Interviewer: The target is a DUF3630 family protein from Gammaproteobacteria.

Its sequence is: MSWMPISKDALENEIASQCKDISDEELAYFNKIRVPLESVKIERWGNTESGFVVAKVGATIIFYEDIEEGFEITELNEQGAISDYGASQFTLQQVINQLRASTS

The starting binder is: QLLDSIRSFSANLKVELRDADGNTTRIEDLVEVTADDREDKAWMYFPDLGIEIQITLTFYEMIREQVDAGKEPKISLGPNPSNVRRRQ

In silico complex, binder last:
């Protein structure tokens, strides 16, 4: 199996592209919770991979799920890693709205 | 003629399908997983739901590796609606 992680630059371009398709209100919320891309460990099925956190609200994060090429919401574990995460094909808009609904 | 680029397997899988509103559907059933190497695409077919969900070839290989090793991976997938098709 040969899998290659997305580059930081490619992910920045993807985020910028998806930000063009959301409302001003959605964008304002994303800009409020957005962080500079930072690496995070992802542990799944006994393997350790790395990915990027794109947003944070407390312990809740949005990260880019590189296997199914979508965004996903999860909570960091006590080691500051993602574990037992799901595969995601969700858009940035979808995860932004899911997080907004859970915090309003 | 046989389609040399098509590979498939079936396994009893525990799958959680999530939607963008946070709702989940849990499936514990036989799932057919197919890859087309020529098109660089793959699909999960859920016969009881009558749907297939397009996935990446990478995800196909990861699931297949777990199943071939005799493991029962817990799968959670948040599909994009554009990747979901009805199939009967």

Designer: Every structure and every effect on binding here is a computed prediction, not a measurement.

Interviewer: How does F59D/K74F in the binder look for binding?

Designer: Very poor; predicted binding deteriorates sharply. Binder F59 originally rests against target I67, E68 and A87, and K74's backbone hydrogen-bonds to target W45. The variant cannot be placed reliably. Aspartate beside E68 may be repelled, but either mutation could be responsible. The starting binder remains the working design.

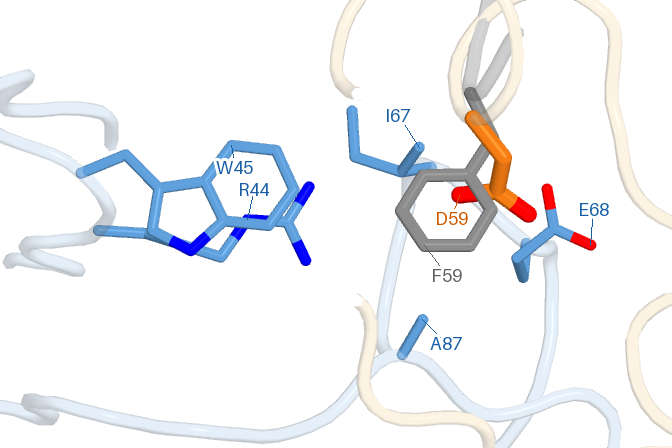
F59D overlaid on the earlier pose near target I67, E68 and A87, with the old side chain gray, the new one orange and target residues blue. Each close-up shows one of several predicted models, with close polar atoms joined by dashes; some don't hold up in repeat predictions, and the text doesn't count them.

Interviewer: In which direction does I55R/P73M push binding?

Designer: Downward, in the prediction. R55 keeps isoleucine's contact with target E68, adding a salt bridge to it and hydrogen bonds to A87 and Q89. But M73 loses proline's contact with target W45, binder R18 releases target E72 and A87, and binder Q54 releases Q89. Those losses may outweigh the new bonds.

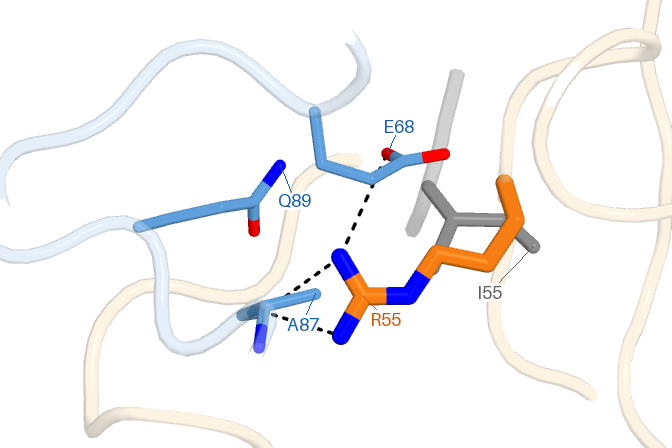
I55R with target E68, A87 and Q89.

Interviewer: True or false: I55Y/L77I would outperform the working design.

Designer: False, it is predicted to underperform. Tyrosine lies against target E68 as isoleucine does, while position 77 keeps target A87 but loses Q89. That loss may matter, despite added contacts between the binder's helix and target W45, but this round cannot separate the mutations.

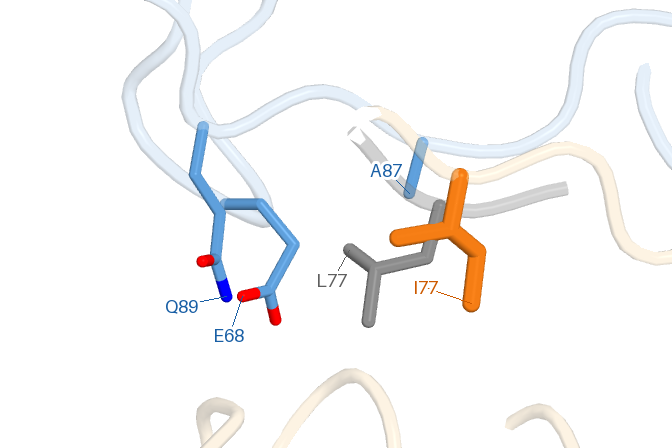
L77I with target E68, A87 and Q89.

Interviewer: Does A20P/T58V tend to improve or spoil binding?

Designer: It improves predicted binding and becomes the working design. In a binder loop, P20 keeps alanine's contact with target Q94 and also reaches F90, an aromatic partner suited to proline's ring. In the helix, V58 meets target W3 and I67 as threonine does, but without a polar hydroxyl. Either could help.

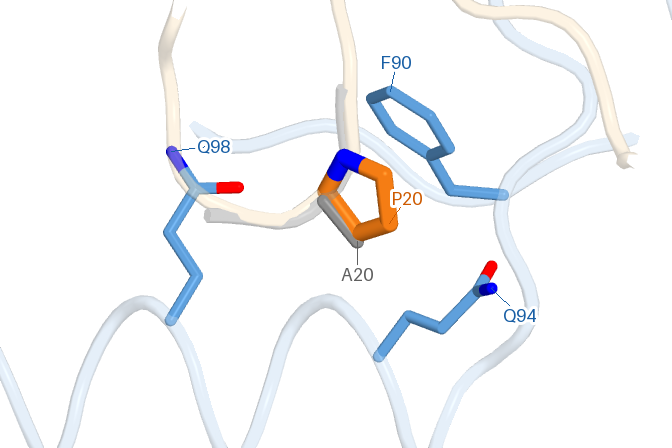
A20P with target F90, Q94 and Q98.

Interviewer: Is P20R/S76A worth it?

Designer: Probably not; binding is predicted to fall. Proline sits against target F90 and Q94, whereas the flexible arginine only grazes them and Q98. Position 76 keeps its backbone pairing with target A87, so I suspect the lost proline packing, though it isn't isolated.

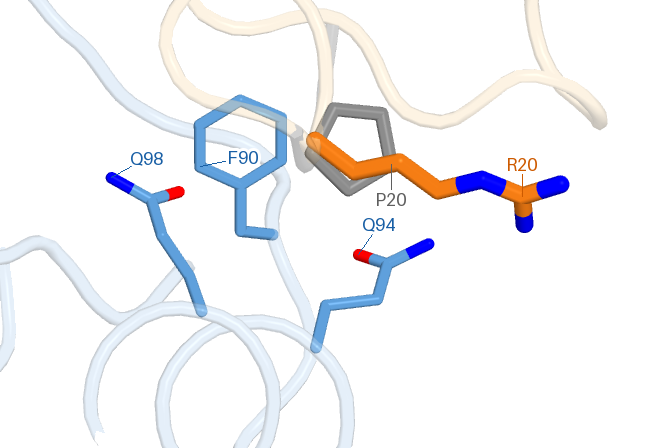
P20R with target F90, Q94 and Q98.

Interviewer: How does R18Y look?

Designer: Unremarkable, with predicted binding about unchanged. On the binder's first strand, arginine forms a salt bridge with target E72, bonds to A87's backbone and touches F90. Tyrosine instead hydrogen-bonds to E72 and lies against it, G86 and F90. Binder K74's bond to target W45 also disappears. The trade seems even, and R18 stays.

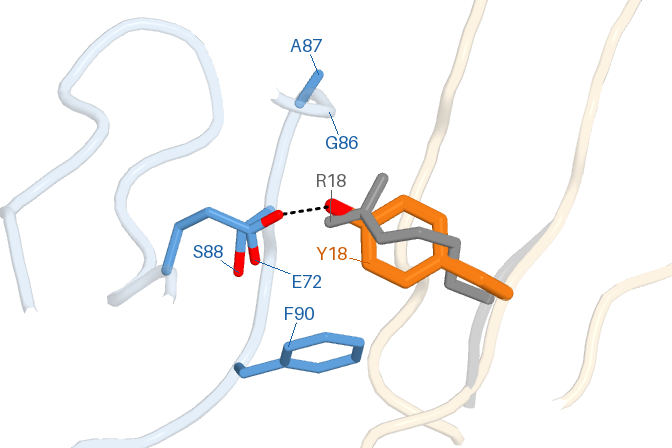
R18Y with target E72, G86, A87 and F90.

Interviewer: Which way does L77V push binding?

Designer: Downward, as modelled. From its binder strand, leucine reaches target A87 and Q89, while valine only brushes A87. Being a carbon shorter, it probably cannot fill the space against that target loop.

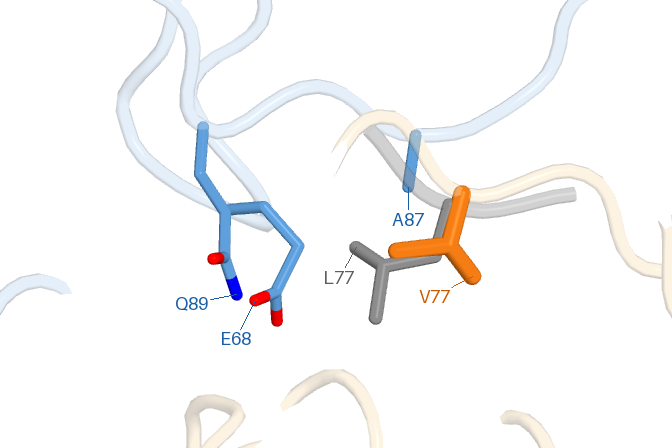
L77V with target E68, A87 and Q89.

Interviewer: True or false: P79V/N83K would beat the working design.

Designer: True, it is predicted to bind better, and both mutations carry forward. Position 79 skims target Q89 and F90 either way. K83 still touches Q89 but lacks asparagine's hydrogen bond, so local contacts don't explain the gain. A small shift may contribute: binder P20's backbone now bonds to target Q98, and binder F59 meets target W45.

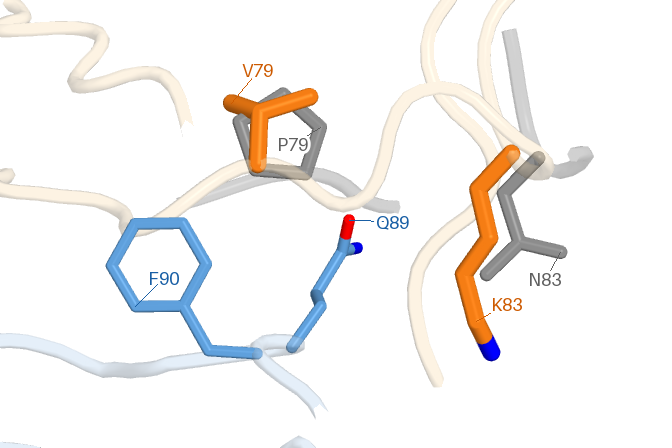
N83K and P79V with target Q89 and F90.

Interviewer: Could you tell me whether D19S improves or spoils binding?

Designer: It seems to do neither in the prediction. Both aspartate and serine at this strand position have only glancing contact with target F90 and Q98, so probably little is at stake. D19 stays.

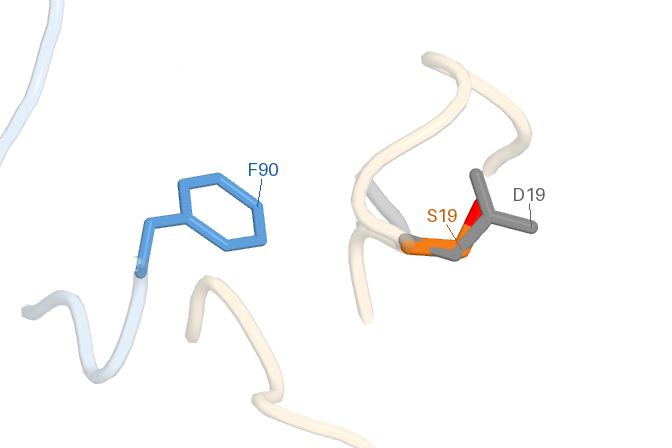
D19S with target F90.

Interviewer: What about P20D/K83V? Worth it?

Designer: Probably not; weaker binding is expected. D20 still touches target F90 and Q94, but trades the backbone bond to Q98 for a hydrogen bond to Q94. V83 hardly reaches target Q89, which lysine lies against. A carboxylate beside an aromatic ring, a looser loop or the shorter reach at 83 could each hurt.

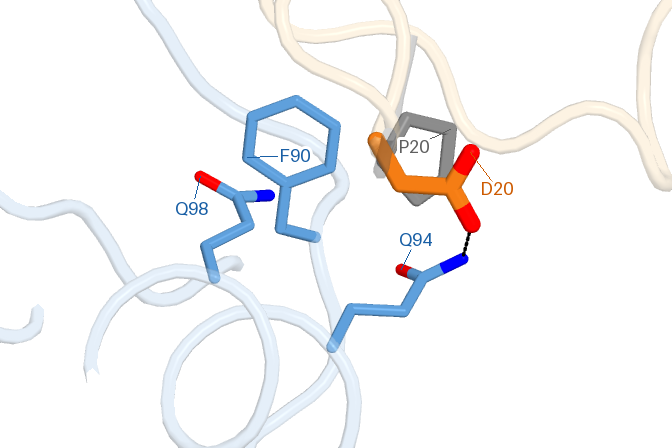
P20D with target F90, Q94 and Q98.

Interviewer: How does L77I look by itself?

Designer: Unremarkable; computed binding is about the same, and leucine stays. Here isoleucine keeps both target A87 and Q89, unlike valine, suggesting that size matters more than branching. That casts suspicion on I55Y in the earlier pair, although the surrounding design has since changed.

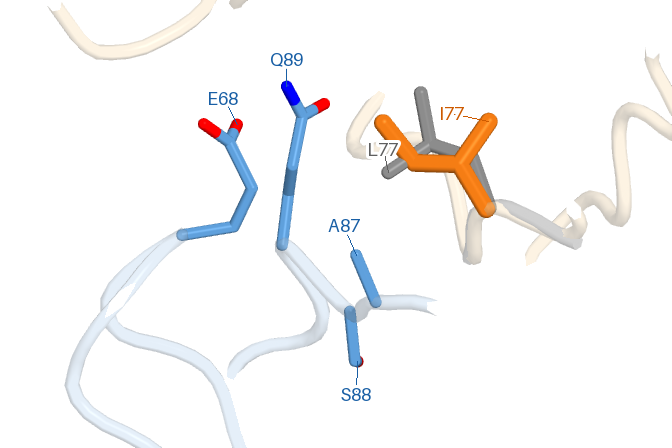
L77I with target E68, A87, S88 and Q89.

Interviewer: In which direction does M62R move binding?

Designer: Upward, by prediction, so it joins the working design. From the binder's helix, methionine touches target R44, W45 and I67. Arginine keeps W45 and makes a salt bridge to target E49, which plausibly outweighs having positive R44 nearby. Binder T56 and L77 also gain contacts with target E69 and E68, respectively.

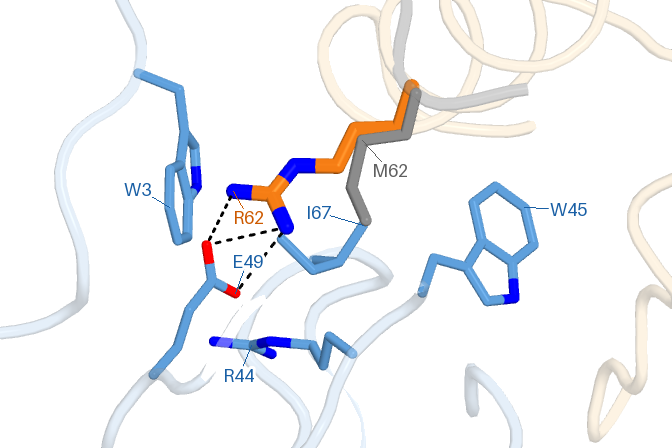
M62R with target R44, W45, E49 and I67.

Interviewer: True or false: Q54S/P73A would outperform that design.

Designer: False, the two are predicted to roughly tie, so neither mutation is kept. Position 54 bonds to target Q89 through its backbone, which serine preserves. A73 gives up proline's contact with target W45, and binder I63 and I75 lose theirs too. The contacts don't explain why that costs so little.

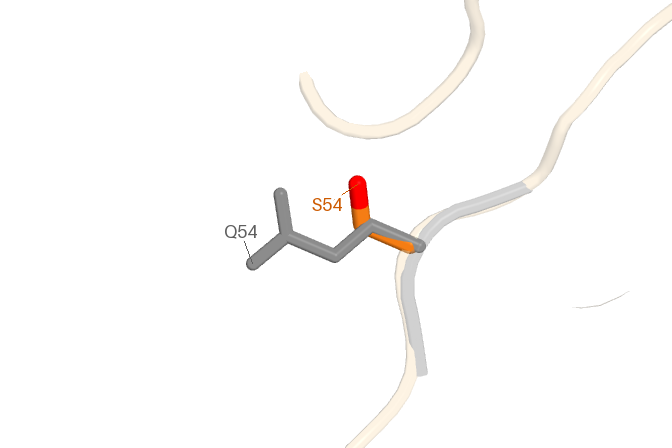
Q54S, with no target residue close enough to be drawn.

Interviewer: Does P81A tend to help or harm binding?

Designer: Neither, as computed. This loop proline only brushes target Q94, and alanine has no consistent contact, so the position seems peripheral. P81 stays.

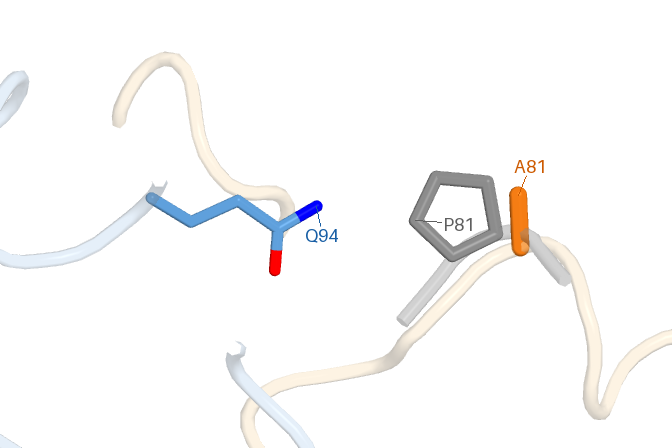
P81A with target Q94.

Interviewer: Would I53H/F59N be worthwhile?

Designer: Probably not; a drop in binding is predicted. H53 loses isoleucine's faint contact with target Q89. N59 keeps target I67 and E68, even hydrogen-bonding to E68, but no longer reaches A87. As with F59D, a small polar group may be a poor substitute for the ring, though neither mutation appears alone.

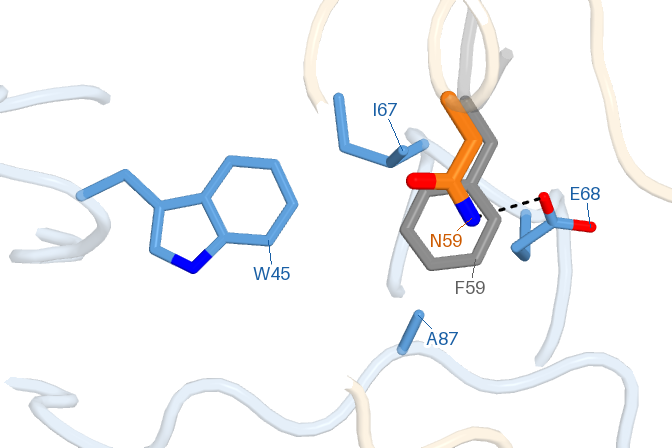
F59N with target W45, I67, E68 and A87.

Interviewer: How does V58I look for binding?

Designer: Unremarkable, with little predicted change. Both side chains nestle against target W3 and I67. Valine apparently covers this hydrophobic patch well enough, and it stays.

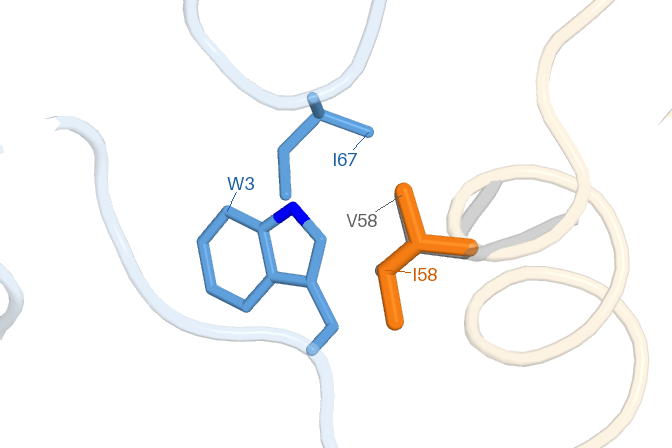
V58I with target W3 and I67.

Interviewer: Where does I63L/G78A push binding?

Designer: Nowhere much; the prediction stays put. Leucine at 63 meets target W45 as isoleucine does. A78 preserves glycine's backbone bonds to target A87 and Q89 and adds contact with S88 and F90, while binder K74 gains a salt bridge to target D84. The extra contacts bring no evident benefit, and the pair is left out.

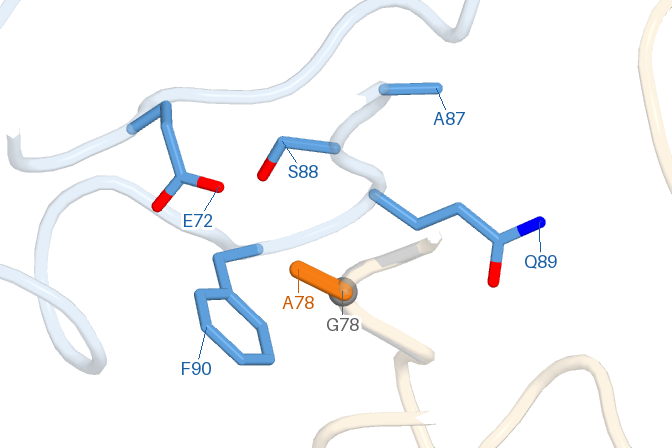
G78A with target A87, S88, Q89 and F90.

Interviewer: True or false: R62M/K83R would outperform the working design.

Designer: False, it is expected to underperform. Methionine rests against target R44, W45 and I67 but gives up the E49 salt bridge, and binder L77 loses target E68. R83 keeps target Q89 and gains a salt bridge to E68. Given the earlier gain from M62R alone, its reversal is the likely cause.

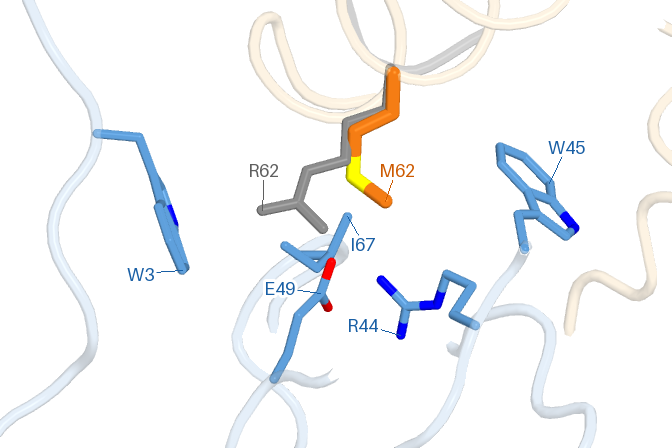
R62M with target R44, W45, E49 and I67.

Interviewer: Does R62L/K83R improve or spoil binding?

Designer: It spoils predicted binding. Leucine touches only target I67, giving up arginine's W45 and E49, and binder L77 again loses target E68. R83 meets target Q89 as lysine does. This fits a preference for a long, positive side chain at 62, although K83R could contribute in both rounds.

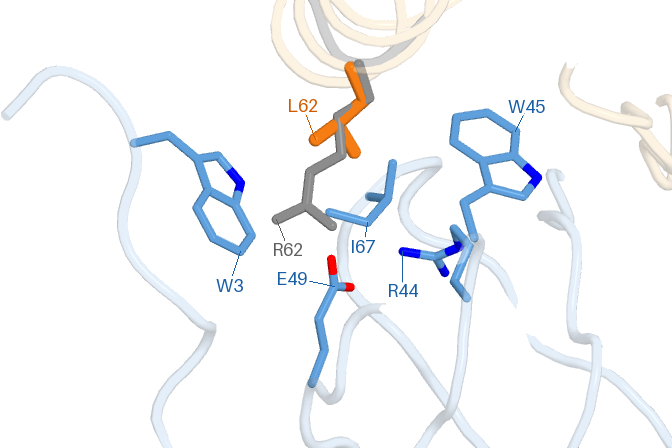
R62L with target R44, W45, E49 and I67.

Interviewer: Which design comes out best overall?

Designer: The one carrying A20P/T58V/M62R/P79V/N83K. It is predicted to bind far better than the start, with a confidently modelled interface.

Its sequence is: QLLDSIRSFSANLKVELRDPDGNTTRIEDLVEVTADDREDKAWMYFPDLGIEIQITLVFYERIREQVDAGKEPKISLGVNPSKVRRRQ

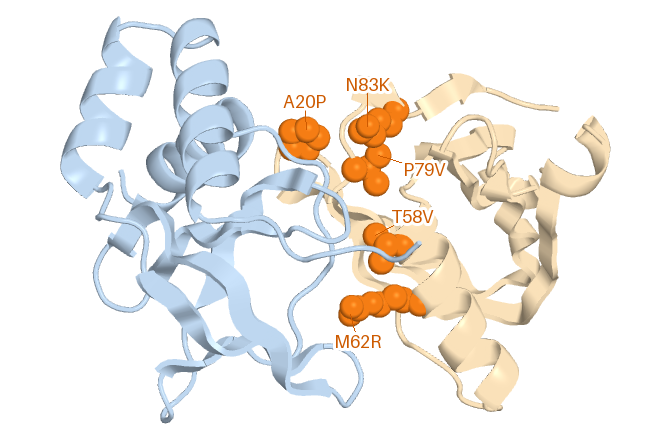
The final complex, with the target pale blue, the binder pale orange and side chains that differ from the start as orange spheres.

Interviewer: What does this target want from a binder?

Designer: The predictions favor a binder that pairs its backbone at S76 and G78 with the target loop bearing A87 and Q89, with leucine or isoleucine at 77 lying against that loop. Binder T56 hydrogen-bonds to target I67 and E68, though it is never varied, and either arginine or tyrosine at 18 can engage target E72.

On the binder's helix, they favor hydrophobic side chains near target W3, W45 and I67: valine or isoleucine at 58, phenylalanine at 59, and isoleucine or leucine at 63. Arginine at 62, touching target W45 and pairing with E49, is the only gain traced to a single mutation. Proline at 20, against target F90 and Q94, is favored together with V58, and V79 together with K83.

They argue against shortening 77 to valine and, less certainly because the mutations come in pairs, against small polar residues at 59, charged ones at 20, bulky replacements at 55, and methionine or leucine at 62. An added salt bridge is no guarantee: variants that gain one to target E68 while losing other contacts are predicted to bind worse.